# Changing a nanobody against barstar, side chain by side chain

A tryptophan is the most distinctive residue at this site, lying on a mostly helical surface among aliphatic side chains and acidic groups. The target is the barnase inhibitor barstar from Actinomadura coerulea, and the binder is a nanobody. All structures and effects described here were calculated, and none was measured in an experiment.

Target sequence: MTSPPHWLTLTSDPVPGAVDGHACRTRAAFFHEAARALDLPDYFGHNWDALLDCLRDLDQPALTVARADELLAEEDPRDLAILLEILAEREVPTTFAAAPERMPVLRTRLAAALP

Starting nanobody: QVQLVESGGGLVQAGGSLRLSCAASGRGFSTYSFGWFRQAQGKEREFVATISSSGGRTYYTNSVKGRFTISRDDATNTVYLQMNSLKPEDTAIYYCAASYNDDPVTIKGGSNLAYWGQGTQVTVSS

In silico complex, binder last:
Amino acid sequence: MTSPPHWLTLTSDPVPGAVDGHACRTRAAFFHEAARALDLPDYFGHNWDALLDCLRDLDQPALTVARADELLAEEDPRDLAILLEILAEREVPTTFAAAPERMPVLRTRLAAALP
Amino acid sequence: QVQLVESGGGLVQAGGSLRLSCAASGRGFSTYSFGWFRQAQGKEREFVATISSSGGRTYYTNSVKGRFTISRDDATNTVYLQMNSLKPEDTAIYYCAASYNDDPVTIKGGSNLAYWGQGTQVTVSS
Repeated sequence: MTSPPHWLTLTSDPVPGAVDGHACRTRAAFFHEAARALDLPDYFGHNWDALLDCLRDLDQPALTVARADELLAEEDPRDLAILLEILAEREVPTTFAAAPERMPVLRTRLAAALP
Repeated sequence: QVQLVESGGGLVQAGGSLRLSCAASGRGFSTYSFGWFRQAQGKEREFVATISSSGGRTYYTNSVKGRFTISRDDATNTVYLQMNSLKPEDTAIYYCAASYNDDPVTIKGGSNLAYWGQGTQVTVSS
């Protein structure tokens, strides 16, 4: 990946109030944390289609992930690709944070997951 | 994201056959499961059939089992619904939908699938 898309920011700076990628190594855990962080409605179905539907209805959604190198790391790499495609549809402003020593891992995963 | 366009609908006599096509444009066809849904005038949209992202699993509503066959061709990015032994109650607008989920229970629910086509009319005369 030569550069991330304009809606995606990578940083090694602290990101307060973020979804913690360490707590979101699985799909199920990510959906629980995303529901809280994005204030998703009670009827959110905890699946990728439902997340896309909710993001379409939100006013100015944004997502910040700390330890993003660990996000969905226990899942098939296709899950990270699906998440990025969903965020790209509305160009949801997204920040992925990782420690400097973990940034190469994050960038490698993003290169494989982005088109 | 994917754009879906259905075709192949039309008027057919009871007992006849039609083959619907759903052309997908965009990236990631092999990532999606697909479903066919239908909506008769005055009724809610109902599930008809689904095919998994690998193509290895298919699922049908009871009223179409043995008559309808869903298939996918990843080389042409097209999903099909072969409809045989058509009955007047099959009259509806047929919609193709794409889902990131492979779970047929989630797909059967139908309300939150990622992408939808605009539909094609099927009319079965008695």

Numbering is sequential along each chain, not an antibody scheme. Every change was in the binder, and each candidate was compared with the reference, meaning the best design up to that point.

## S53T, Y100R and N101D

In the binder's CDR3, Y100 lay against target W48, I82, E85 and I86, with a hydrogen bond to E85 and a backbone bond to D49. Binder N101 hydrogen-bonded to target N47 and D49, while S53 in CDR2 only grazed target R78.

Together, the changes were predicted to weaken binding greatly, and no reliable pose emerged. Arginine in a hydrophobic patch and aspartate beside target D49 were both plausible causes.

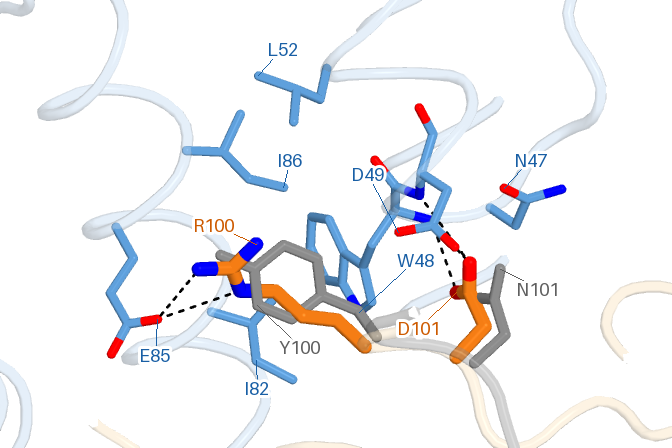
Y100R and N101D near target N47, W48, D49 and I82, with old side chains in gray, new ones in orange and target residues in blue. In every panel, a dashed line is a polar contact in that particular model; the text counts only contacts that most of the models share.

## N112G

Binder N112, in CDR3, rested against target D53. Replacing it with glycine had a negative predicted effect.

G112 merely brushed target D49. Binder D102 gained a salt bridge to target R78, but framework Q1 lost its backbone bond to target E85. Removing the side chain probably cost useful contact and loosened the loop.

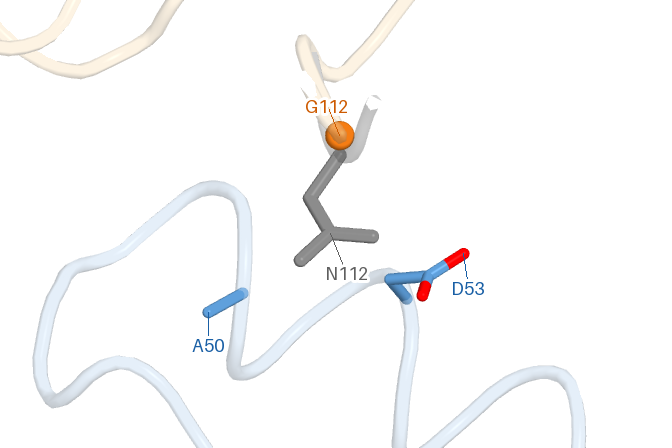
N112G with target A50 and D53.

## Y100N

This candidate changed only the binder tyrosine that covered target W48, I82, E85 and I86. It was predicted to bind far worse.

The complex could not be modelled with confidence. Asparagine can form hydrogen bonds but offers little nonpolar surface, so the ring's coverage of the patch was probably what mattered.

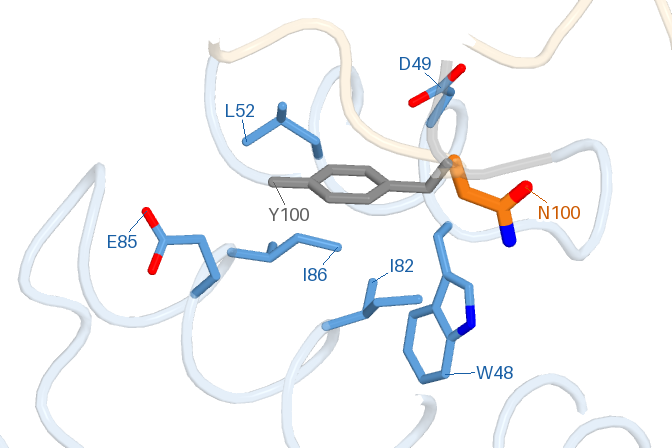
Y100N with target W48, I82, E85 and I86.

## T31I, Y100N and L113Y

Binder T31, in CDR1, touched target I82, Y100 covered the patch around target W48, and L113 in CDR3 skimmed target D49. The calculation strongly disfavored the combination.

No dependable pose was found. Y100N had been enough for that alone, so little could be learned about its companions.

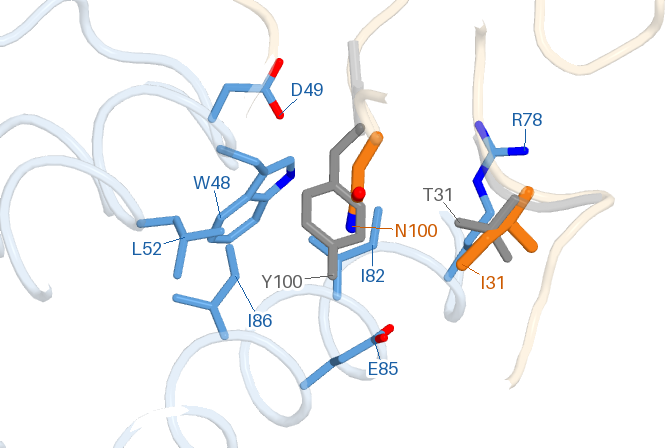
Y100N and T31I laid onto the reference pose, near target W48, R78 and I82.

## T31G, S99H and Y115R

Besides the contact between binder T31 and target I82, this candidate altered CDR3 in two places. Binder S99 had hydrogen-bonded to target D49, and Y115 had leaned on target L52 while bonding to E89.

The predicted effect was strongly negative, and the binder's placement became uncertain. Crowding by histidine or lost packing at either other position could have been responsible.

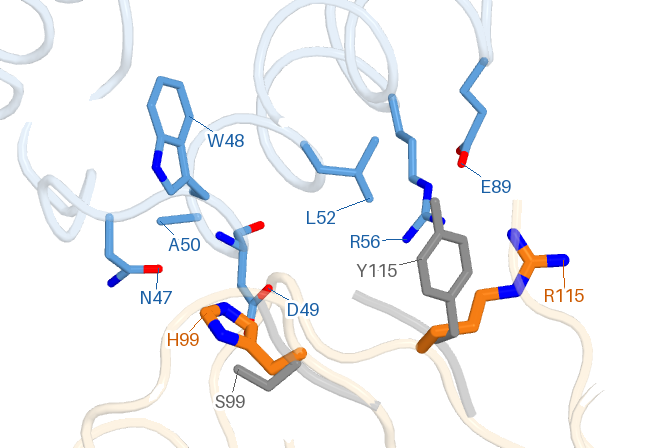
Y115R and S99H laid onto the reference pose, near target D49, L52, R56 and E89.

## G109P

Binder G109, in CDR3, had no lasting contact with the target. Proline here was predicted to strengthen binding, and the candidate became the reference.

P109 made no steady contact either, so contacts did not explain the gain. Proline restricts the backbone and may have steadied the loop in a suitable shape.

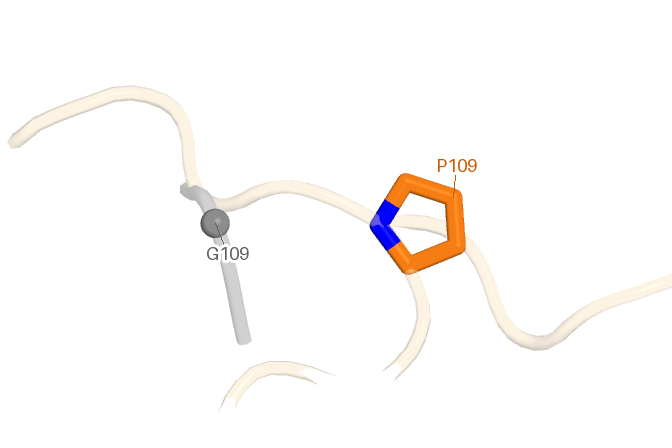
G109P with the old binder laid onto the new pose and no target residue near enough to draw.

## Y32T, A114G and Y115L

Binder Y32 in CDR1 hydrogen-bonded to target E85, and Y115 did the same with target E89. The backbone of binder A114 bonded to target R56.

This set was disfavored by the calculation. None of the replacements kept a steady contact, and binder N101 let go of target N47, although T31 gained contacts with target I82 and E85. The lost polar bonds probably contributed, but no single change could be blamed.

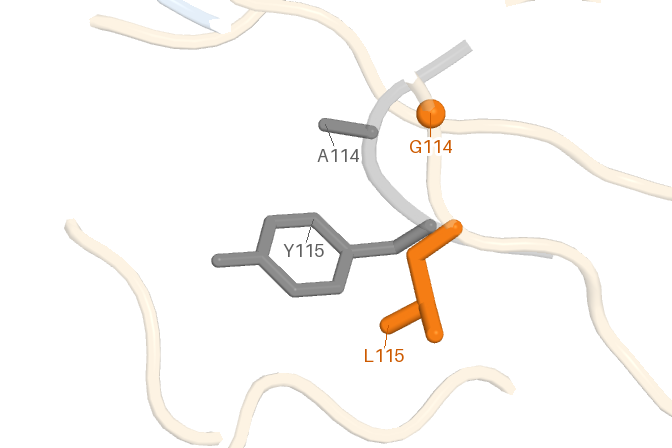
A114G and Y115L with the old binder laid onto the new pose and no target residue near enough to draw.

## T31W, Y100M and N101Y

In the current reference, binder T31 made a backbone bond to target R78. Binder Y100 covered the W48 patch, with backbone bonds to target D49 and R78, and N101 bonded to target N47 and D49.

Binding was predicted to be much weaker, with no trustworthy pose. Methionine may have been a poor substitute for a flat ring, or the new aromatic residues may have been too bulky.

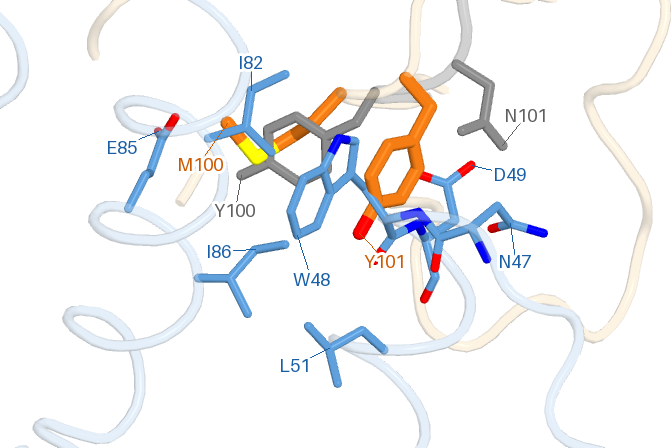
Y100M and N101Y laid onto the reference pose, near target N47, W48, D49 and I82.

## T31L

Binder T31 engaged the target through its backbone bond to R78. The change to leucine was predicted to be advantageous and joined G109P in the reference.

L31 kept that bond and also nestled against target A81, I82 and E85. Binder N101 gained a bond to the backbone of target W48, and D102 formed a salt bridge with target R78. Leucine apparently reached nonpolar helix surface that the shorter threonine covered poorly.

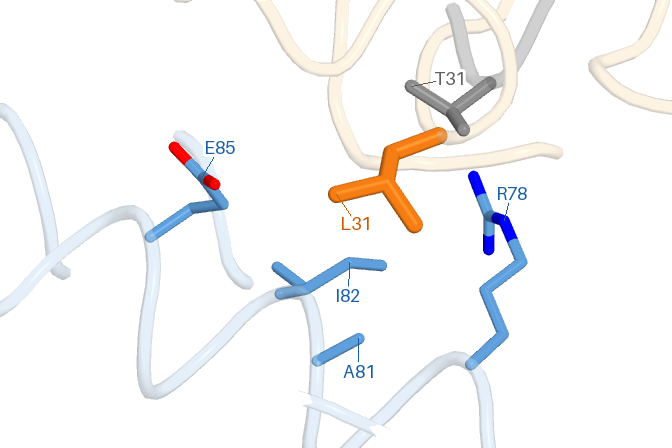
T31L with target R78, A81, I82 and E85.

## R27K, N101K and L113S

Binder R27, in CDR1, formed a salt bridge with target E85 and touched P115. Binder N101 bonded to target N47, D49 and the W48 backbone, while L113 lightly touched target D49.

The calculation strongly disfavored this candidate. K27 hardly reached target E85, K101 touched N47 without any of the old hydrogen bonds, and S113 stayed marginal. Binder N112 and A114 also lost their bonds to target D53 and R56. Positive charge apparently could not replace well-placed polar groups, though the changes were not separated.

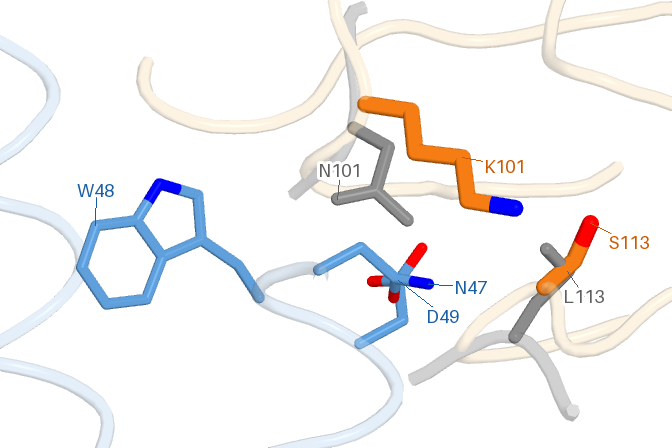
N101K and L113S with target N47, W48 and D49.

## R27E

This change reversed the charge of binder R27, which paired with target E85 and lay against P115. The candidate was predicted to bind worse.

E27 only grazed those residues. The likely cause was a lost salt bridge, perhaps compounded by repulsion between the glutamates.

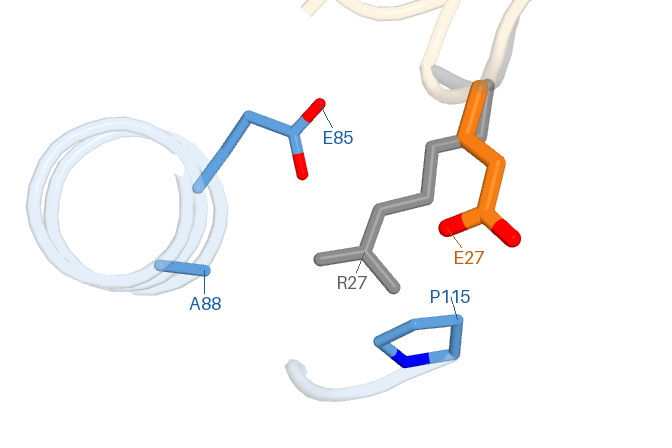
R27E with target E85, A88 and P115.

## L31P

Binder L31 sat against target A81, I82 and E85, with its backbone bonded to R78. Proline was predicted to weaken binding.

P31 retained only the backbone bond. Binder Y32 and Y100 gained hydrogen bonds to target E85, but S53 and Y100 lost theirs to target R78. The compact ring probably could not reach the surface that leucine had covered.

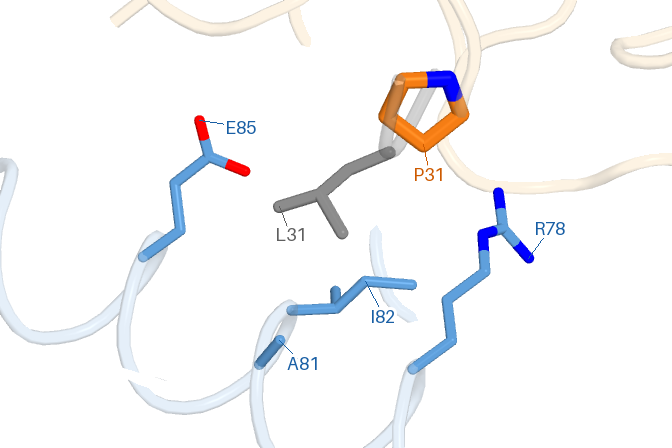
L31P with target R78, A81, I82 and E85.

## G56D, Y100F and T106Y

Neither binder G56 in CDR2 nor T106 in CDR3 touched the target steadily. Binder Y100 lay on target W48, I82 and I86, and in this reference had no hydrogen bond to E85.

The predicted effect was positive, and all three changes were carried forward. F100 kept the packing and the backbone bonds to target D49 and R78, and added contact with E85. Y106 settled against target N47, while D56 made no steady contact. The hydroxyl at position 100 thus seemed dispensable, but the gain could not be assigned to any one change.

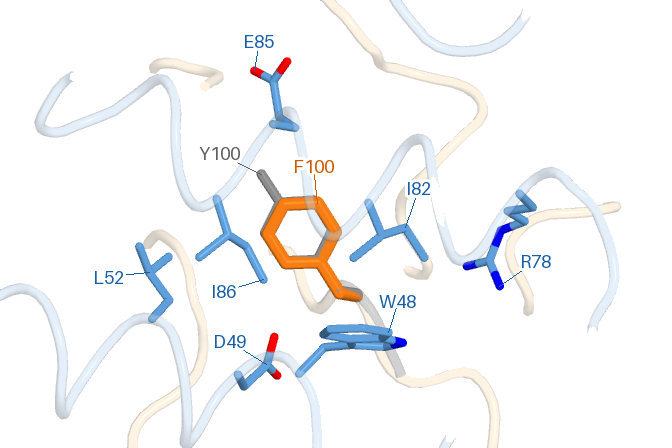
Y100F with target W48, I82, E85 and I86.

## R27F, S30Q and L31Y

These changes all fell in the binder's CDR1, where R27 paired with target E85, S30 brushed target R78, and L31 covered target A81, I82 and E85. They were predicted to be very damaging.

The binder could no longer be placed reliably. Phenylalanine cannot form the salt bridge, and tyrosine may have been too large for the leucine's space.

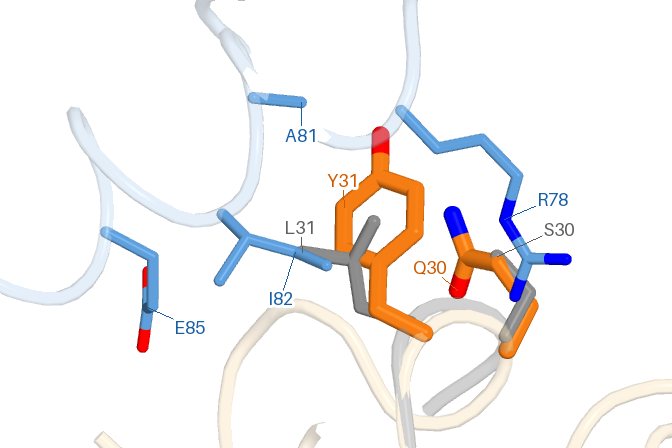
L31Y and S30Q with target R78, A81, I82 and E85.

## S99K

Binder S99 hydrogen-bonded to target D49. With lysine in its place, predicted binding was far weaker.

K99 touched D49 but formed neither a hydrogen bond nor a salt bridge. Binder N101 lost its hold on target N47, and L31 lost contact with target E85. Despite the complementary charge, the long side chain probably did not fit and displaced its neighbors.

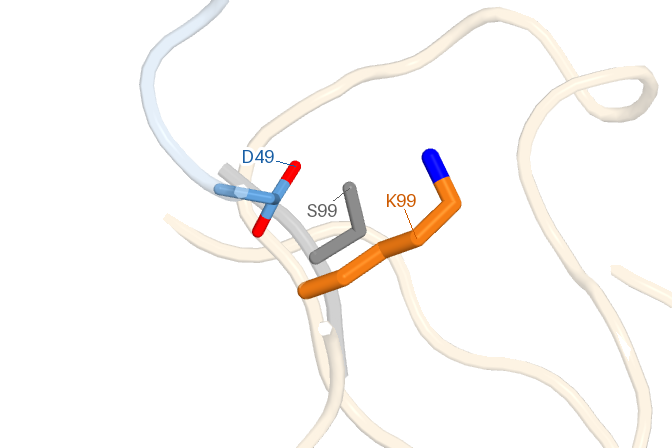
S99K with target D49.

## L31A

Alanine trimmed the binder leucine that lay along target A81, I82 and E85. The calculation disfavored it by a wide margin.

A31 kept only the backbone bond to target R78. Binder S53 lost its bond to R78, and N101 its bond to the target W48 backbone. As with proline, new tyrosine bonds to target E85 did not compensate, again suggesting that leucine's nonpolar reach mattered.

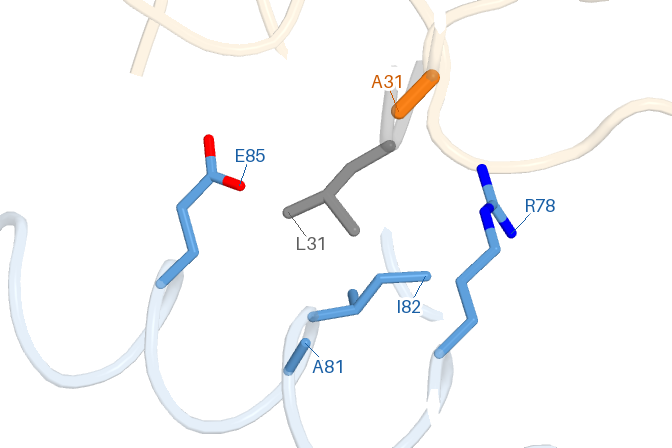
L31A with target R78, A81, I82 and E85.

## S99H, Y106I and L113N

Binder S99 bonded to target D49, Y106 rested on target N47, and L113 made only glancing contact with D49. This candidate was predicted to bind much worse.

H99 and I106 scarcely touched their former partners, although N113 gained contact with target D49 and D53. Binder R27 also lost its salt bridge to target E85. The result was consistent with limited room at position 99, without isolating that cause.

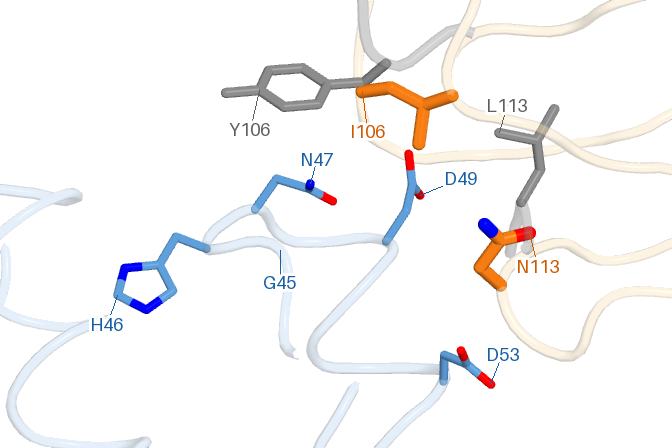
L113N and Y106I with target N47, D49 and D53.

## What the predictions favor at this site

The best design carried T31L, G56D, Y100F, T106Y and G109P. It was predicted to bind far better than the starting nanobody, and its interface was modelled with confidence.

Final nanobody: QVQLVESGGGLVQAGGSLRLSCAASGRGFSLYSFGWFRQAQGKEREFVATISSSGDRTYYTNSVKGRFTISRDDATNTVYLQMNSLKPEDTAIYYCAASFNDDPVYIKPGSNLAYWGQGTQVTVSS

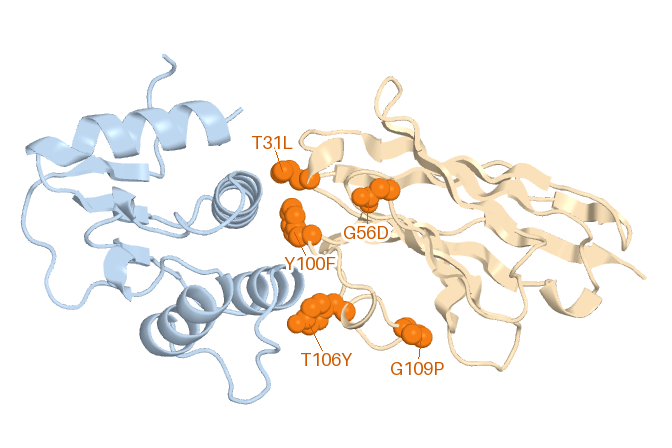
The final complex, with the target pale blue, the binder pale orange and side chains that differ from the start as orange spheres.

The predictions favored a hydrophobic center, with phenylalanine or tyrosine at binder position 100 covering target W48, I82 and I86. Beside it, leucine at 31 covered target A81, I82 and E85. Proline at 109 was also favored, possibly for its effect on loop shape.

Around that center, the preferred design used precisely placed polar groups: serine at 99 for target D49, arginine at 27 for target E85, and asparagine at 112 for target D53. It also had N101 bonding to target N47 and D49, Y115 to target E89, and Y106 resting on N47, though these were only changed in groups. Binder S53 and D102 both engaged target R78.

The calculations argued against a small polar residue at 100, alanine or proline at 31, a long side chain at 99, an acid at 27 and glycine at 112. Although the site is acidic, every candidate that introduced lysine or arginine was disfavored, suggesting that fit and hydrogen-bond geometry mattered more than added positive charge.